A binder for this site on the DUF6916 domain-containing protein from Betaproteobacteria faces a mixed chemical problem. Nonpolar side chains lie among charged ones and accessible backbone groups, so the binder must cover hydrocarbon while giving a partner to any polar group it takes out of water. The binder here is a 125-residue nanobody, numbered sequentially along its chain. All structures and effects on binding are computed predictions rather than measurements.

Target sequence: MTVSAELFLPHIGTAFSVRRQADEAADPPITLRLDEVAIARTARADHRAFSLFFVGDAAFMLQQGTYFLRHAALPEQPMFLVPIAGPRDGYRYQACFNLA

Starting nanobody: QVQLVESGGGLVQAGGSLRLSCAASGSGGRLLFSGWYRQAPGKQRELVAAIWADGRLVYADSVKGRFTISRGNAKNTVYLQMNSLSVEDTAVYYCAALYEDDDPRSDTDRTKTYWGQGTQVTVSS

This is the structural model for those sequences.
């Protein structure tokens, strides 16, 4: 399924809650803040690859894997999160979309 | 670079109104949208209202009918009219603007969000 970067852009700077399974109750929830949306330049205007970058707590690192991210204003999205090197103020994660 | 400066915050009694302004200066590429966000003590930052470059509007459910986002004629200023304020609206309000880098020398388009420093809104009962 293809989603567009426009779905996420208004929610930069806001928190998503993270679950390992779609039906798992998250209490207390693990949260990540959406920090950046990077949109790839492409020759095709009807679908563009993009990445979401999230920042999490410095106290723990999520292992690479698929998680379900919830936001009150958005449908729940499964995302493959990859921890990447980032600032000391928390772990940073990347999710890539529309890789064609 | 873009610099955003908020103004218009302050102390107001419940039921009152405030108008926030956000002035943008500098150059950041193509503007995609402008918006207002808020963060109350002990809470996560949330979207309050946004206006897309094409005029589409977004409001949080909690402010619909009370708040209005608008853009000035020159499109470098964004306003938030806040009516019927309640204690639950107390927060630091931040403006943000999202730009797309349209430099033809770039291999990838990038977006960059610029944030203001925030303006305090305090609603007393």
């Amino acid at each position: 399924m293809t989603v567009s970067a426009e779905l996420f852009l208004p929610h930069i700077g806001t928190a998503f809650s993270v679950r390992r399974q779609a039906d798992e109750a998250a209490d207390p929830p693990i949260t990540l803040r959406l920090d950046e949306v990077a949109i790839a330049r492409t020759a095709r205007a009807d679908h563009r690859a993009f990445s979401l970058f999230f920042v999490g707590d410095a106290a723990f690192m999520l292992q690479q894997g698929t998680y379900f991210l919830r936001h009150a204003a958005l449908p729940e999205q499964p995302m493959f999160l990859v921890p990447i090197a980032g600032p000391r103020d928390g772990y940073r994660y990347q999710a890539c979309f529309n890789l064609a | 670079q873009v610099q955003l400066v908020e103004s218009g915050g302050g102390l107001v009694q419940a039921g009152g109104s405030l108008r926030l302004s956000c002035a943008a200066s500098g150059s950041g590429g193509r503007l995609l949208f402008s918006g207002w966000y808020r963060q109350a003590p002990g809470k996560q930052r949330e979207l309050v209202a946004a206006i897309w470059a094409d005029g589409r509007l977004v409001y949080a459910d909690s402010v619909k009918g009370r708040f209005t986002i608008s853009r000035g004629n020159a499109k470098n200023t964004v306003y938030l009219q806040m009516n019927s304020l309640s204690v639950e609206d107390t927060a630091v309000y931040y403006c943000a603007a999202l730009y797309e880098d349209d430099d033809p020398r770039s291999d990838t388009d990038r977006t960059k969000t610029y944030w203001g420093q925030g303006t305090q809104v305090t609603v007393s009962s």

In the starting complex, binder F33, W52 and L98 gather around target L9 and P10, and binder R56 pairs with target E6. Framework residues meet the target from P10 to A15, while CDR3 extends along target V37 to R41. Each variant is made from, and compared with, the template, meaning the best design so far.

## W52→N

From what the model says, W52→N likely diminishes binding greatly. In the template, this CDR2 tryptophan lies against target E6, L9 and P10, but with asparagine the binder has no reliable placement. A small polar amide probably cannot replace the broad surface of an indole ring. The template keeps W52.

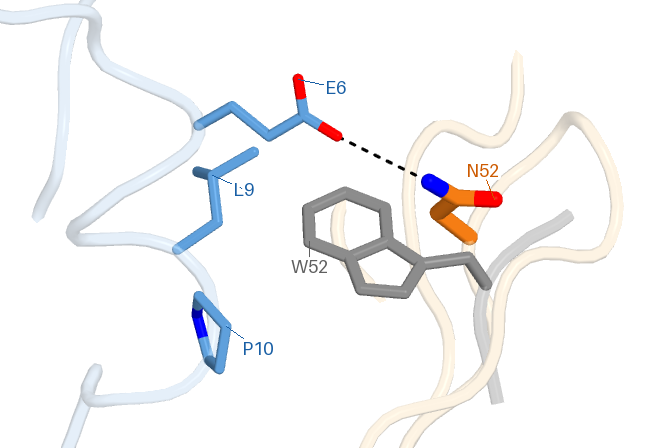
W52→N beside target E6, L9 and P10, with the old side chain gray, the new one orange and target residues blue. Each close-up shows one of several predicted models, with close polar atoms joined by dashes; the text counts only contacts that most of the models share.

## D107→E

With D107→E in place, the target is predicted to be engaged about as well as by the template. The CDR3 aspartate only grazes target R41, and the longer glutamate finds no lasting partner. Elsewhere, binder L47 meets target P10, binder D109 meets target A40, and binder D101 gains a backbone hydrogen bond to target R41. These additions bring no net advantage, and the edit is dropped.

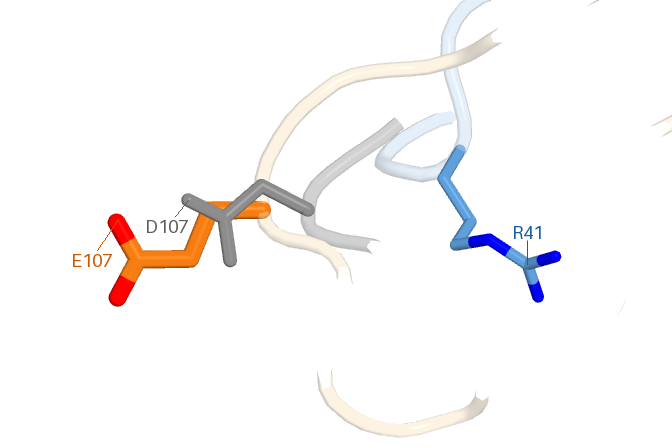
D107→E near target R41.

## R56→K

The binder is altered by R56→K, and its modelled grip is thereby greatly loosened. The CDR2 arginine forms a salt bridge with target E6, whereas the lysine variant yields no trustworthy complex. Lysine preserves the charge, so the loss suggests a need for arginine's reach or its flat, hydrogen-bonding guanidinium group. R56 stays.

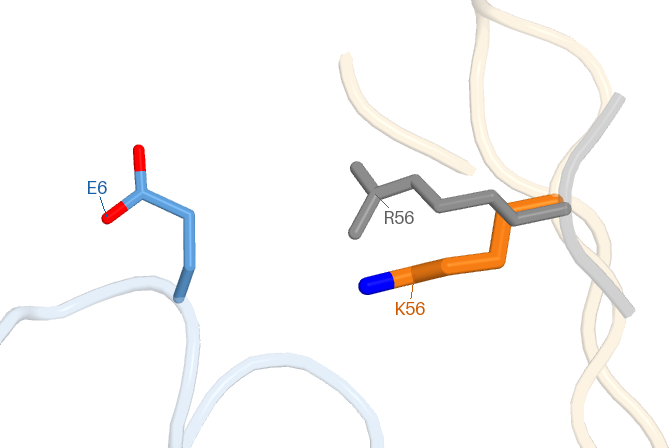
R56→K beside target E6.

## F33→D

Against the target, the F33→D variant is predicted to perform far worse than the template. The CDR1 phenylalanine covers target L9 and P10, and with aspartate the binding arrangement becomes uncertain. Removing water from a carboxylate is costly, and these nonpolar neighbours presumably offer nothing in return. The edit is discarded.

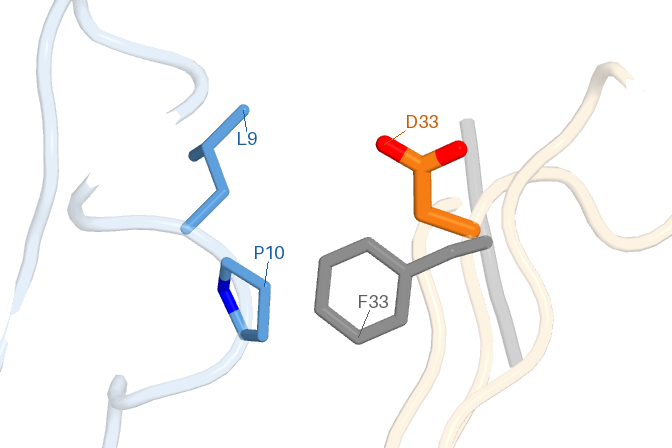
F33→D at target L9 and P10, with the variant laid onto the template's pose.

## R56→A

Once R56→A is in the sequence, affinity is expected to be much lower. Alanine cannot form the salt bridge from CDR2 to target E6, and no dependable pose remains. Since lysine also fares badly, the position appears to need arginine's particular geometry along with its charge. The template is unchanged.

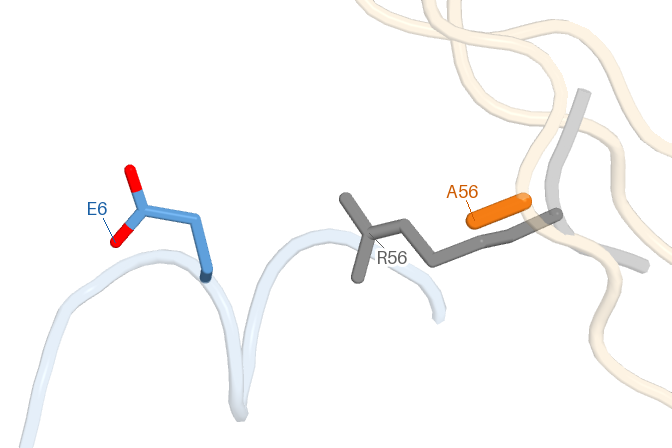
R56→A beside target E6.

## F33→Y

Benchmarked against the template, the F33→Y variant ranks lower for predicted binding. Tyrosine retains the ring that rests on target L9 and P10, yet the complex is no longer placed with confidence. The added hydroxyl may be too polar or too bulky here, although it costs less than aspartate does. The edit is set aside.

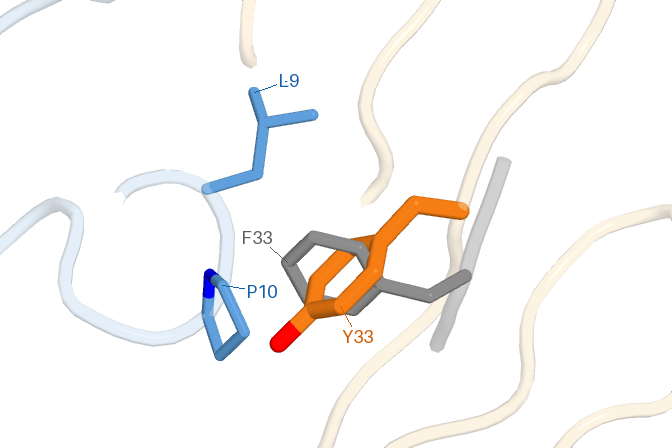
F33→Y at target L9 and P10.

## S106→D

The model suggests that S106→D likely has little effect on binding. The CDR3 serine makes a backbone hydrogen bond to target R41, which the aspartate merely brushes, while binder D109 gains packing against target I39. These changes may offset each other. An acid placed near an arginine does not guarantee a salt bridge, and S106 is retained.

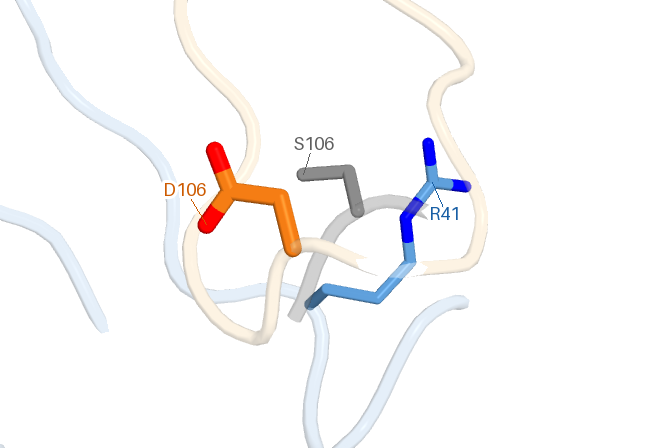
S106→D near target R41.

## L98→Q

With L98→Q in place, the modelled target is engaged less well than by the template. Both side chains at this CDR3 position touch target L9, so the contacts alone do not explain the loss. A reasonable inference is that glutamine's polar amide is a poorer neighbour for leucine than hydrocarbon is. Glutamine is not carried forward.

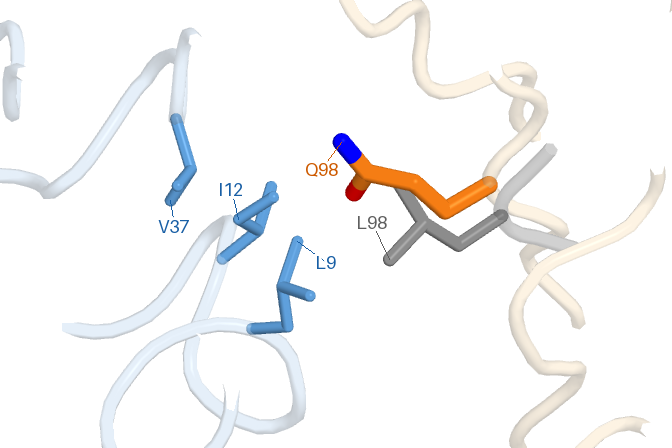
L98→Q with target L9, I12 and V37.

## L98→I

The edit L98→I alters the binder and tightens its predicted grip. Isoleucine keeps the contact with target L9 and also reaches target I12. It matches leucine in size but branches closer to the backbone, which probably fits its nonpolar surface better to this patch. This variant becomes the template.

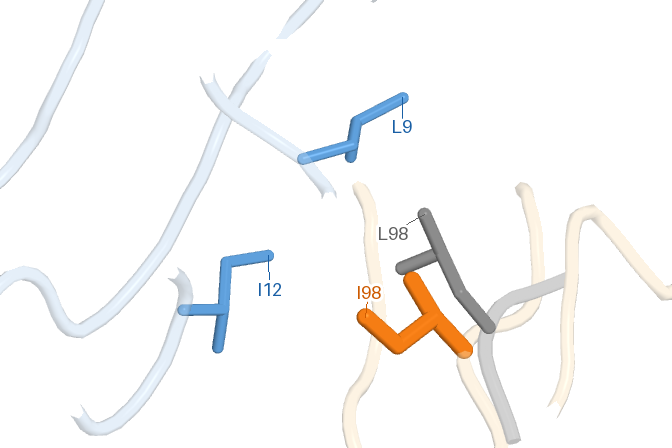
L98→I with target L9 and I12.

## W52→V

Against the target, the W52→V variant performs far worse than the template in the prediction. Tryptophan's contacts with target E6, L9 and P10 give way to an unresolved binding mode. Nonpolar valine and polar asparagine both fall far short, suggesting that CDR2 needs the ring's size and shape. W52 remains.

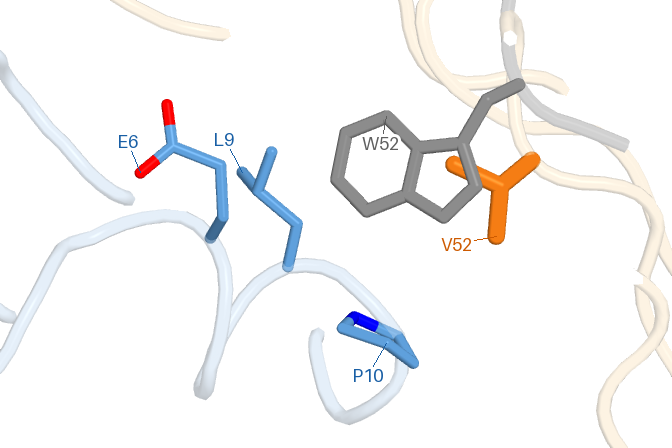
W52→V beside target E6, L9 and P10.

## T113→I

Once T113→I is in the sequence, computed affinity is lower. Threonine and isoleucine both sit against target I12 from this position late in CDR3, so the contacts leave the result unexplained. A nonpolar neighbour does not always call for a more hydrophobic side chain. The template keeps T113.

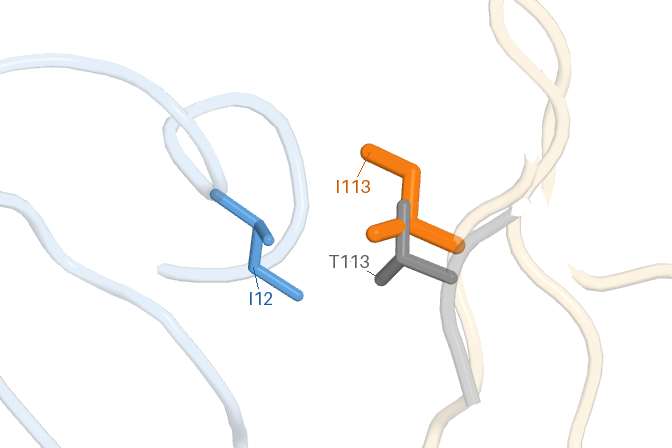
T113→I beside target I12.

## T111→Y

Compared with the template, the T111→Y variant ranks lower for modelled binding. The CDR3 threonine touches target V37, pairs with it backbone to backbone, and also hydrogen-bonds to that backbone through its side chain. Tyrosine keeps the backbone pairing and spreads over target L9, V37 and I39, but the side-chain bond disappears, as does the contact of binder I98 with target I12. The ring seems to disturb more than it adds, so T111 stays.

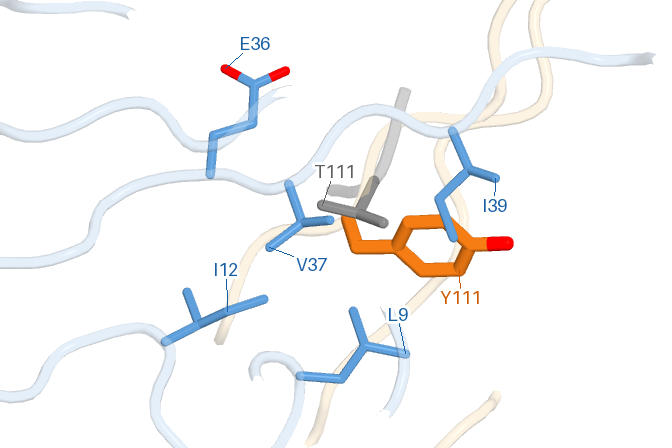
T111→Y among target L9, I12, E36, V37 and I39.

## D103→K

According to the model, D103→K likely diminishes binding. The CDR3 aspartate has a backbone hydrogen bond to target R41, while lysine holds no persistent contact. Binder S106 also loses its bond to R41, and binder T111 its backbone pairing with target V37. Reversing the charge near an arginine may unsettle the wider loop. D103 is kept.

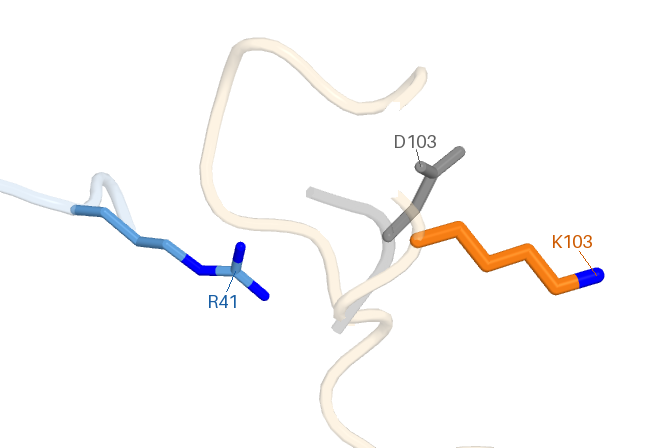
D103→K near target R41.

## D109→I

With D109→I in place, the target is predicted to be engaged better than by the template. The CDR3 aspartate forms salt bridges with target R41 and R48. Isoleucine gives these up, keeps the packing against R41 and the backbone pairing with target I39, and adds packing against I39. Elsewhere, binder D102 forms a salt bridge with R41, and framework Y37 settles against target P10.

Exposed salt bridges often contribute little because water competes for the charges. Nonpolar contact may be worth more here, especially when another acid can pair with R41. This variant, which also carries I98, becomes the template.

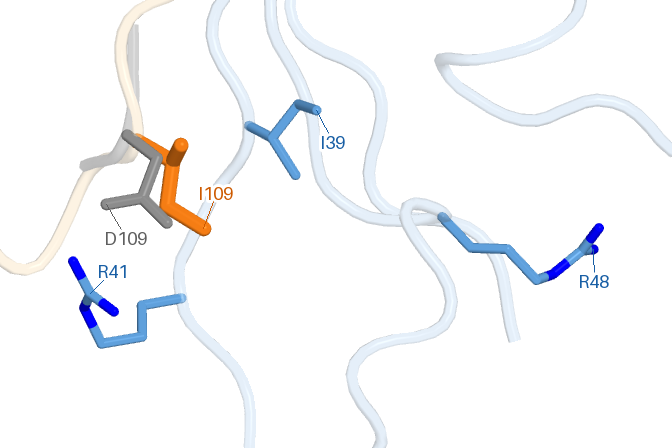
D109→I with target I39, R41 and R48.

## R110→H

Altering the binder by R110→H leaves its predicted grip about as it was. The CDR3 arginine's salt bridge with target E36 becomes a hydrogen bond from histidine. Either polar contact seems adequate, in contrast to the strict preference at binder position 56. With no clear gain, the template retains R110.

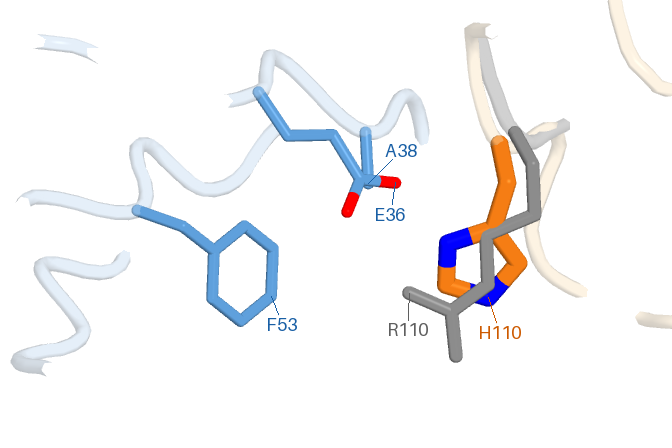
R110→H with target E36, A38 and F53.

## F33→L

Against the target, the F33→L variant is expected to perform better than the template. Leucine covers target L9 and P10 from CDR1 just as phenylalanine does, and binder I98 regains a contact with L9 that the template lacks. Taken with the aspartate and tyrosine results, this suggests that the position needs a nonpolar side chain, and that a smaller one may let its neighbours fit more closely. The edit is kept.

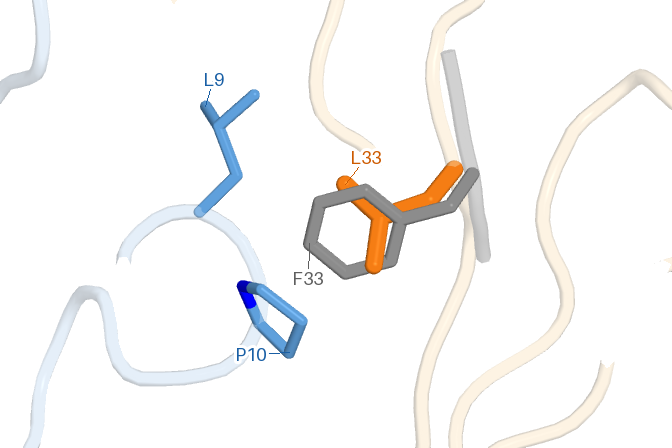
F33→L at target L9 and P10.

## The resulting design

The best design overall combines F33→L + L98→I + D109→I. It ranks far above the start for predicted binding, and its interface is modelled with confidence.

Final sequence: QVQLVESGGGLVQAGGSLRLSCAASGSGGRLLLSGWYRQAPGKQRELVAAIWADGRLVYADSVKGRFTISRGNAKNTVYLQMNSLSVEDTAVYYCAAIYEDDDPRSDTIRTKTYWGQGTQVTVSS

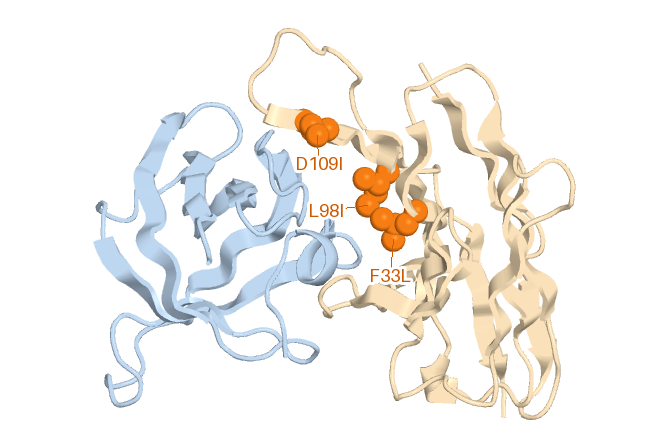
The whole final complex, with the target pale blue, the binder pale orange and the side chains that differ from the start as orange spheres.

## What this target wants

The predictions favor closely fitted nonpolar cover over target L9, P10 and I12. Among the residues tried, that means a broad tryptophan at binder position 52, leucine at 33 and isoleucine at 98, with arginine at 56 pairing with the adjacent target E6. Framework Y37, Q44 and W115 extend the interface, although no variant tests them.

Along target V37 to R41, the predictions favor a CDR3 that keeps its backbone hydrogen bonds, with a small hydroxyl-bearing threonine at 111, nonpolar isoleucine at 109 and aspartate at 103. Binder positions 106, 107 and 110 tolerate the polar replacements tried.

The changes to avoid in the binder, by these predictions, are shrinking W52, replacing R56 even with lysine, adding polarity at 33 or 98, enlarging the threonines at 111 or 113, and placing a positive charge at 103.